Q: The target is a DUF952 domain-containing protein from Pseudomonadota: MTDETAYKILTAPQFAALQAGRFEGAPVDVADGYIHLSTAAQLDETLAKHFAGQDGLVIAAVPLAPLGEALRWEVSRGGALFPHFYGRLEMRHVSASTALSRDAQGRALLP

The starting design is a 78-residue minibinder: SPPLSPAARRLLQRIRALGRRVEREIAQGGVTMAALREHRDILQAIRNDPRVSEAERQQLARALDKVHRMLRAALDSQ

Predicted structure:
Amino acid sequence: MTDETAYKILTAPQFAALQAGRFEGAPVDVADGYIHLSTAAQLDETLAKHFAGQDGLVIAAVPLAPLGEALRWEVSRGGALFPHFYGRLEMRHVSASTALSRDAQGRALLP
Amino acid sequence: SPPLSPAARRLLQRIRALGRRVEREIAQGGVTMAALREHRDILQAIRNDPRVSEAERQQLARALDKVHRMLRAALDSQ
């Protein structure tokens, strides 16, 4: 768990705001009071469930250990534990990012 | 069962008002930032207000979850 990297799915405008130091969270992050992240294993389900049909997405890699006590693993309404960051996401938290692309099996390529 | 405390009753009234607000905003083309922030504020109050009992917290969380599902569905379609 401590060496794990999770991922933030961002629209292009959201990624631009993150780069500019102005990202306050996606609308659902604002509603919930934390930044939603997905593990590598959760990424494709998150994309299918909440981002179907959306183009221009950016995947940002967020190592979890530096988040410290602001990281909480919490049960989602689907029963799985998801990493939640109770802080402001900034570019210093992002180890890599890439425009969303998929392999031959339709799985998202990680940055 | 005991009646809700005043703090829990006020939170429940806020949850119900937020639910009606979210329904109206969806009908008008999309949920506002003010509604999103109110959802957050209610959620934090449920978690942190010492005047809310654990039983009340569970009841309020279930009521807020109904609003959360409407918000999530609307945001996924925007």

How does it sit on the target?

A: All structures and outcomes here are computed, with nothing measured in a laboratory. On binder helix 2, Met33 and Leu36 cover a hydrophobic patch formed by target Pro27, Val30 and Ala31. Binder His39 and Arg40 hydrogen-bond to the Ala31 backbone, and Leu43 rests against target Asp32.

On helix 3, Asp65 forms a salt bridge with target Arg77, while His68 hydrogen-bonds to target Asp32 and Arg77. Binder Arg72 and Asp76 hydrogen-bond to target His50, and Leu75 lies against target Pro27 and Val28.

Q: What happens with R40D and L75V?

A: Together they are predicted to diminish binding sharply, and the candidate has no reliable placement. Asp40 puts a negative charge near target Asp32, and Val75 shortens a hydrophobic contact. Either could be responsible.

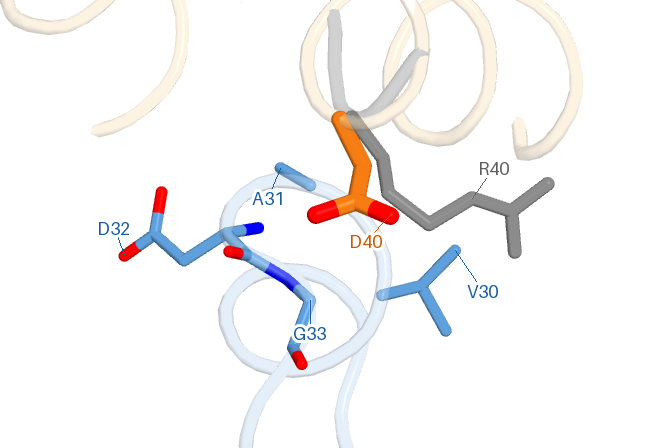
R40D overlaid on the earlier pose, with the old side chain gray, the new one orange, and target Val30, Ala31, Asp32 and Gly33 blue. Here and below, any dashes link polar atoms that lie close in one sampled model; the discussion ignores those that don't recur across predictions.

Q: And L36F with D65N?

A: Predicted affinity is about the same, so neither is kept. Phe36 still meets target Pro27 and Ala31 but loses Val30, which binder Arg37 picks up. Asn65 gives up the salt bridge to target Arg77. The effects could be small or could cancel.

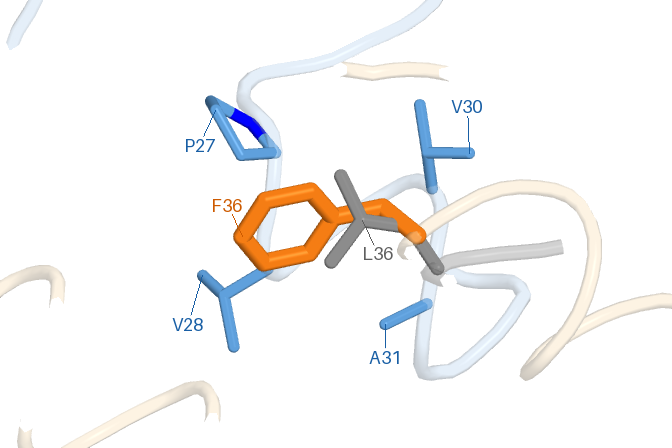
L36F beside target Pro27, Val28, Val30 and Ala31.

Q: What does L71F do on helix 3?

A: It is predicted to boost binding, and this candidate becomes the working design. Leu71 only grazes target Ala31, whereas Phe71 settles against it. The larger ring probably fills spare room, although binder Leu75 loses contact with target Val28.

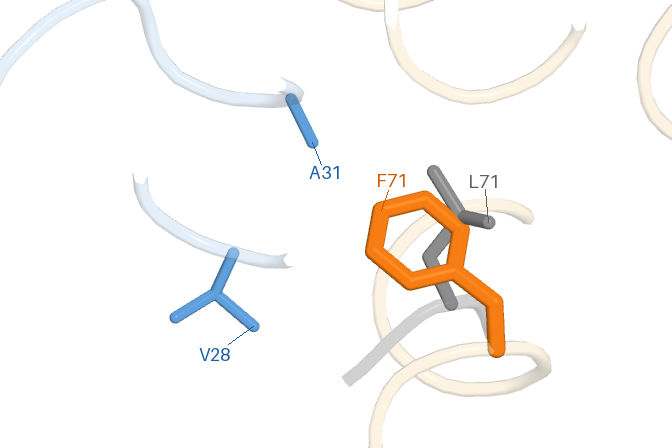
L71F with target Val28 and Ala31.

Q: How about L36I?

A: That candidate is far less likely to bind, by the model. Ile36 touches the same target residues, but the binder shifts. Despite new contacts elsewhere, its His39 and Arg40 lose their hydrogen bonds to target Ala31. Isoleucine branches next to the backbone, which may prevent the helix from seating as before.

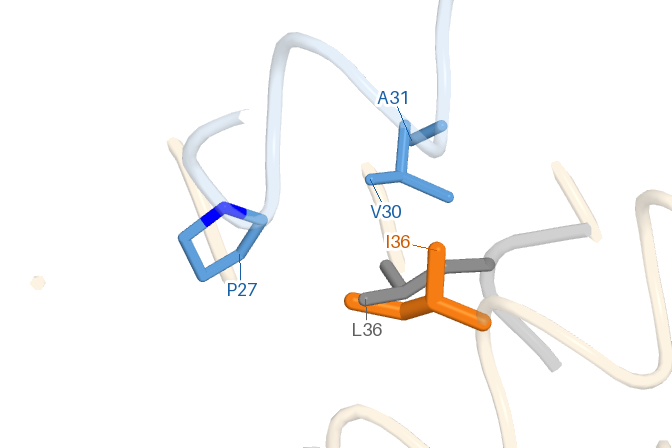
L36I against target Pro27, Val30 and Ala31.

Q: What follows from H68N?

A: Predicted affinity is lower. Asn68 seems too short to reproduce histidine's hydrogen bonds to target Asp32 and Arg77. Binder Arg72 also leaves target His50 to pair with Asp32.

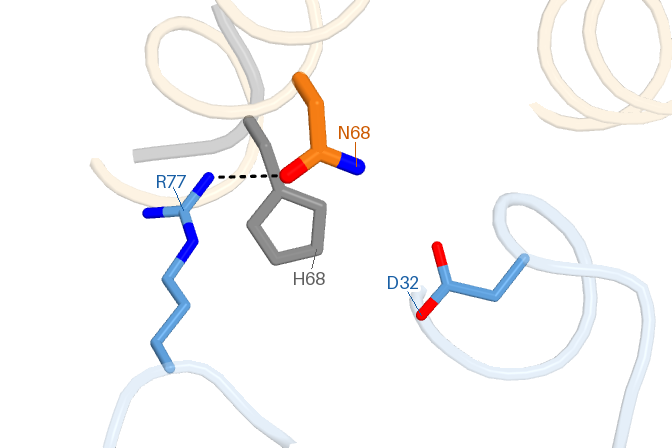
H68N near target Asp32 and Arg77.

Q: And R72K?

A: This edit is predicted to diminish binding greatly. Lys72 keeps the contact with target Val28 and the hydrogen bond to His50, but no longer lies against that histidine. Arginine's broad, flat tip may suit the ring better, though the contacts hardly explain so large a drop.

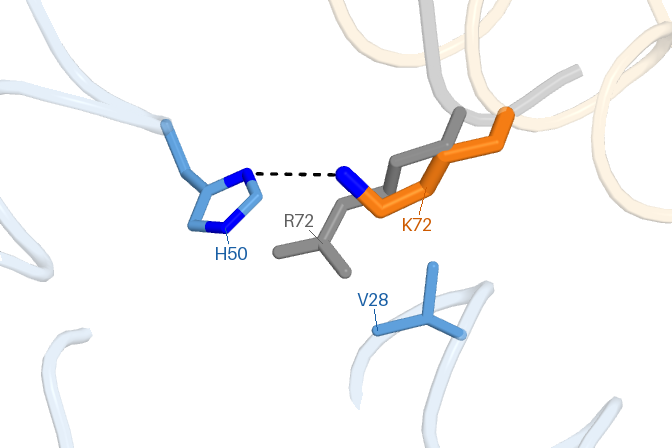
R72K with target Val28 and His50.

Q: What about M33Q and R37L on helix 2?

A: Predicted affinity is much lower, with no dependable pose. Gln33 puts a polar group where methionine meets target Val30, and Leu37 removes a positive charge at the fringe of target Glu24. Their effects cannot be separated here.

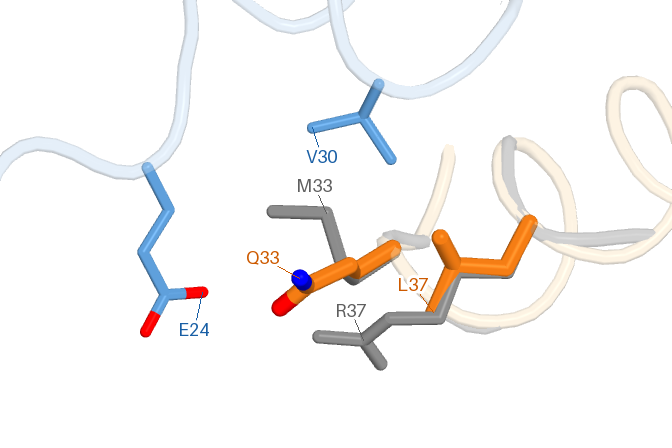
R37L and M33Q overlaid on the earlier pose, with target Glu24 and Val30.

Q: How do L36Y and H68G fare?

A: By the model, this candidate is more likely to bind, and both edits enter the working design. Tyr36 covers target Pro27, Val30 and Ala31 as leucine does, while Gly68 gives up histidine's bonds to target Asp32 and Arg77. Binder Arg37 gains contact with target Val30, and Arg72 switches from target His50 to Asp32. This comparison alone cannot credit either edit.

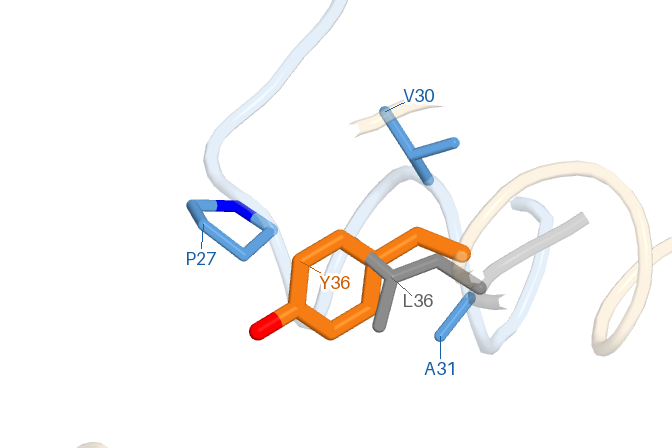
L36Y beside target Pro27, Val30 and Ala31.

Q: What of R37H with F71R?

A: The pair is predicted to diminish binding severely, leaving the pose uncertain. In the working design, Arg37 forms a salt bridge with target Glu24 and Phe71 covers target Ala31. Losing that bridge or placing a charge against alanine could each be costly.

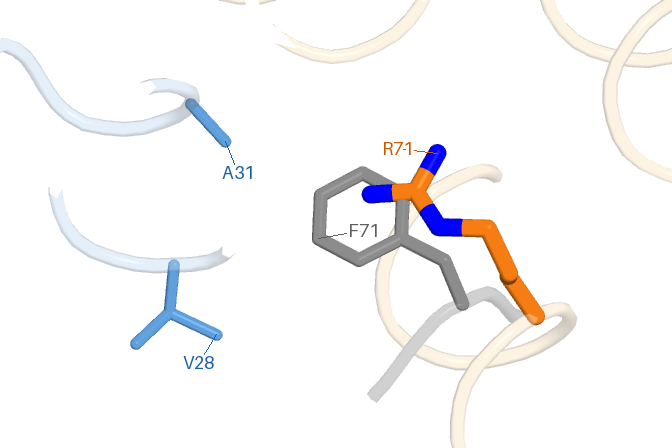
F71R overlaid on the earlier pose, near target Val28 and Ala31.

Q: And Y36V?

A: Predicted affinity is far lower, and no clear binding arrangement emerges. Valine probably lacks the reach to replace tyrosine across target Pro27, Val30 and Ala31.

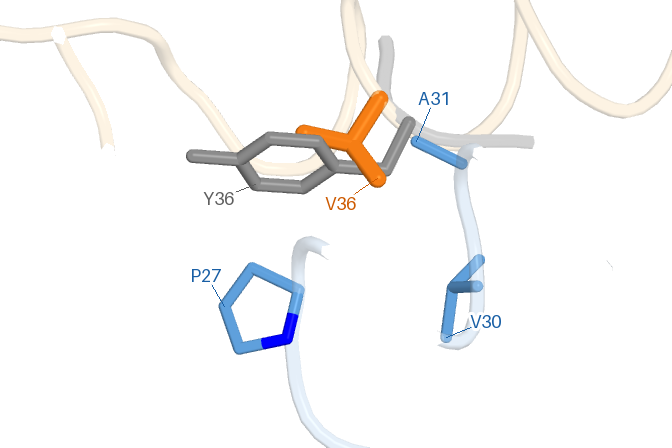
Y36V with target Pro27, Val30 and Ala31.

Q: What does Y36I give?

A: A candidate much less likely to bind, by the model, again without a trustworthy pose. Since leucine is tolerated on this patch, the trouble appears to be shape: isoleucine shares valine's early branch.

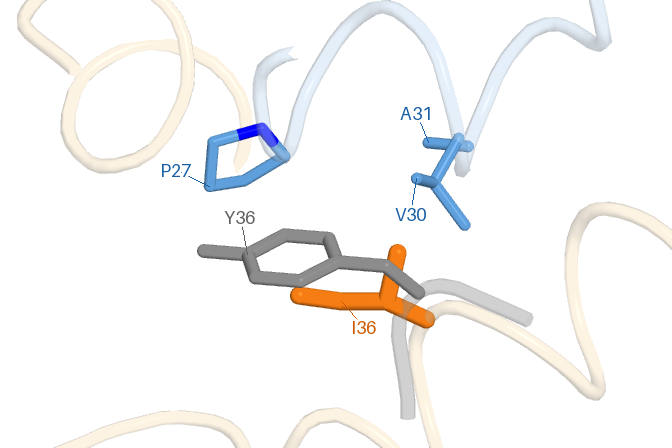
Y36I with target Pro27, Val30 and Ala31.

Q: How does R37H do alone?

A: It is predicted to diminish binding steeply, even with Phe71 intact, and the binder cannot be placed reliably. Histidine is shorter than arginine and mostly uncharged, so it probably cannot both pair with target Glu24 and lean on Val30.

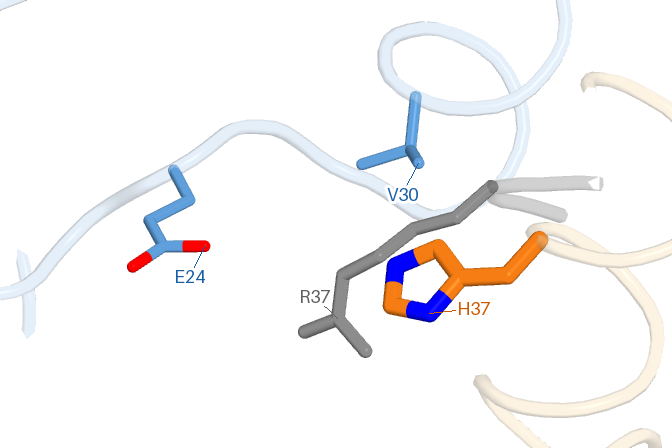
R37H near target Glu24 and Val30.

Q: And L75T?

A: Predicted affinity is much lower. Leu75 rests on target Pro27, whereas the smaller, more polar Thr75 makes no lasting contact. Binder Arg40 also loses its backbone bond to target Ala31, and Leu43 leaves target Asp32, suggesting that Leu75 helps steady the wider interface.

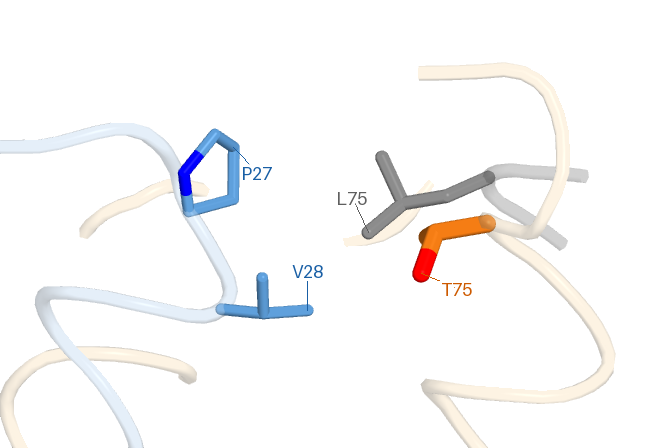
L75T beside target Pro27 and Val28.

Q: What happens with Y36W?

A: Binding is far less likely, by the model, and no convincing pose is found. Tryptophan's double ring may be too bulky for tyrosine's place over target Pro27, Val30 and Ala31.

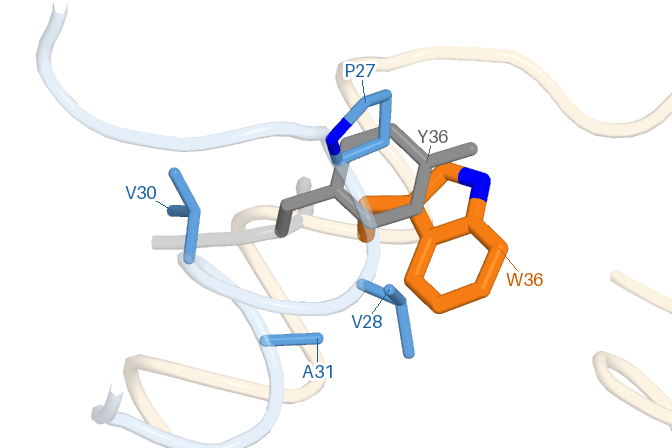
Y36W with target Pro27, Val28, Val30 and Ala31.

Q: What about G68H?

A: It is predicted to boost binding and joins the working design. Where glycine makes no steady contact, His68 again hydrogen-bonds to target Asp32 and Arg77, and binder Arg72 returns to target His50. The candidate differs from the earlier L71F design only by Tyr36, so the predicted gain from L36Y with H68G appears to come from tyrosine, in spite of glycine.

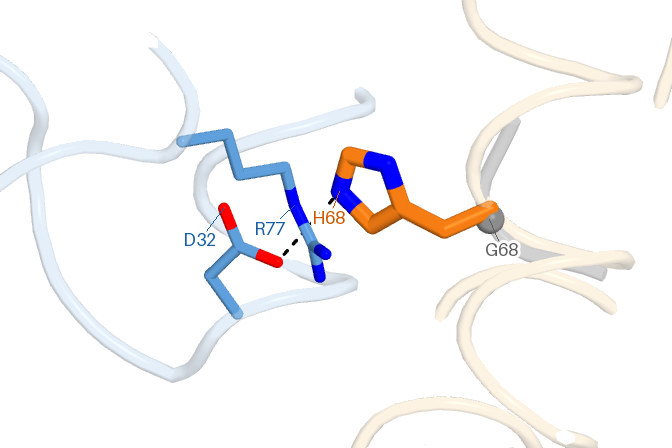
G68H with target Asp32 and Arg77.

Q: And L43V with L75N?

A: Predicted affinity is far lower, and the placement is unresolved. Both edits shorten leucines, one lying against target Asp32 and the other against target Pro27. The L75T result makes Asn75 a suspect, but Val43 may contribute.

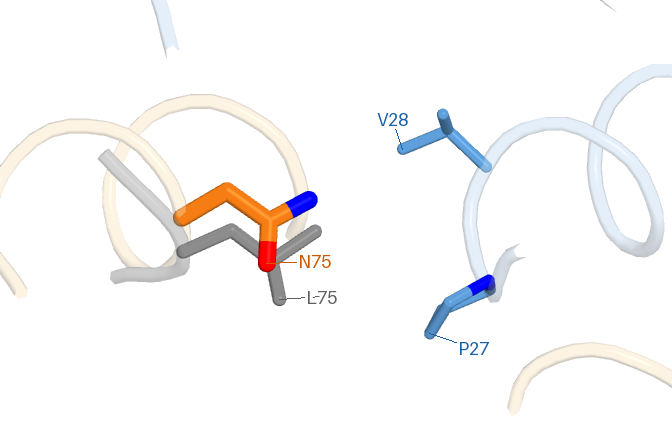
L75N near target Pro27 and Val28.

Q: How does F71V fare?

A: It is predicted to diminish binding greatly. Val71 scarcely reaches target Ala31, and binder Arg40 and His68 lose their close packing with target Ala31 and Arg77, respectively. That fits a need for hydrophobic bulk here.

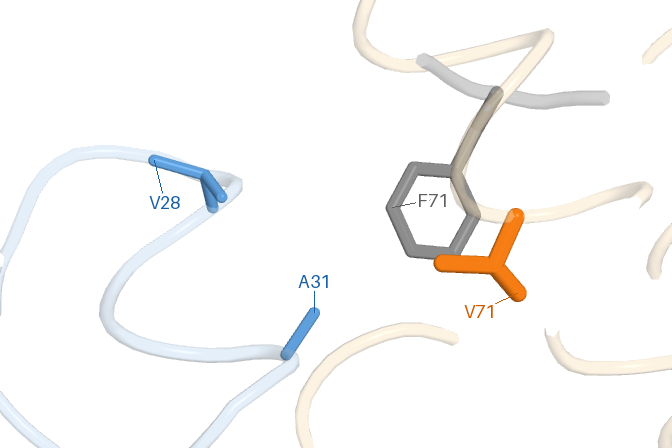
F71V beside target Val28 and Ala31.

Q: Which design comes out best overall?

A: The one carrying L36Y and L71F, with the original His68 restored. Its predicted affinity is far higher than the starting design's, and its interface is modelled with confidence. Its sequence is: SPPLSPAARRLLQRIRALGRRVEREIAQGGVTMAAYREHRDILQAIRNDPRVSEAERQQLARALDKVHRMFRAALDSQ

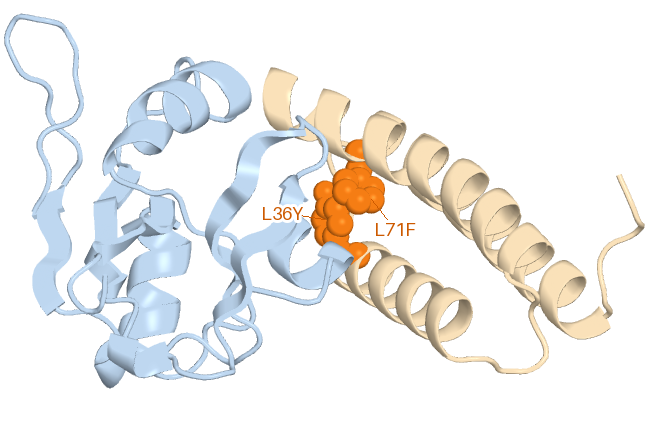
The final complex, with the target pale blue, the binder pale orange, and the L36Y and L71F side chains as orange spheres.

Q: What does this target want from a binder?

A: The predictions favor closely fitted cover for target Pro27, Val30 and Ala31, supplied by binder Tyr36, Phe71 and Leu75. Hydrogen bonds from binder His39 and the Arg40 backbone to target Ala31 accompany that fit.

Around this patch, they favor polar side chains of particular reach and shape: binder Arg37 for target Glu24, His68 for target Asp32 and Arg77, and Arg72 for target Val28 and His50. Binder Met33, Arg40, Leu43 and Asp65 also make contacts, but they change only in paired edits, so their individual importance is uncertain.

In the binder, the predictions argue against valine, isoleucine or tryptophan at 36, histidine at 37, asparagine or glycine at 68, valine at 71, lysine at 72 and threonine at 75. Even edits that preserve hydrophobicity or charge, such as L36I and R72K, can sharply lower predicted affinity.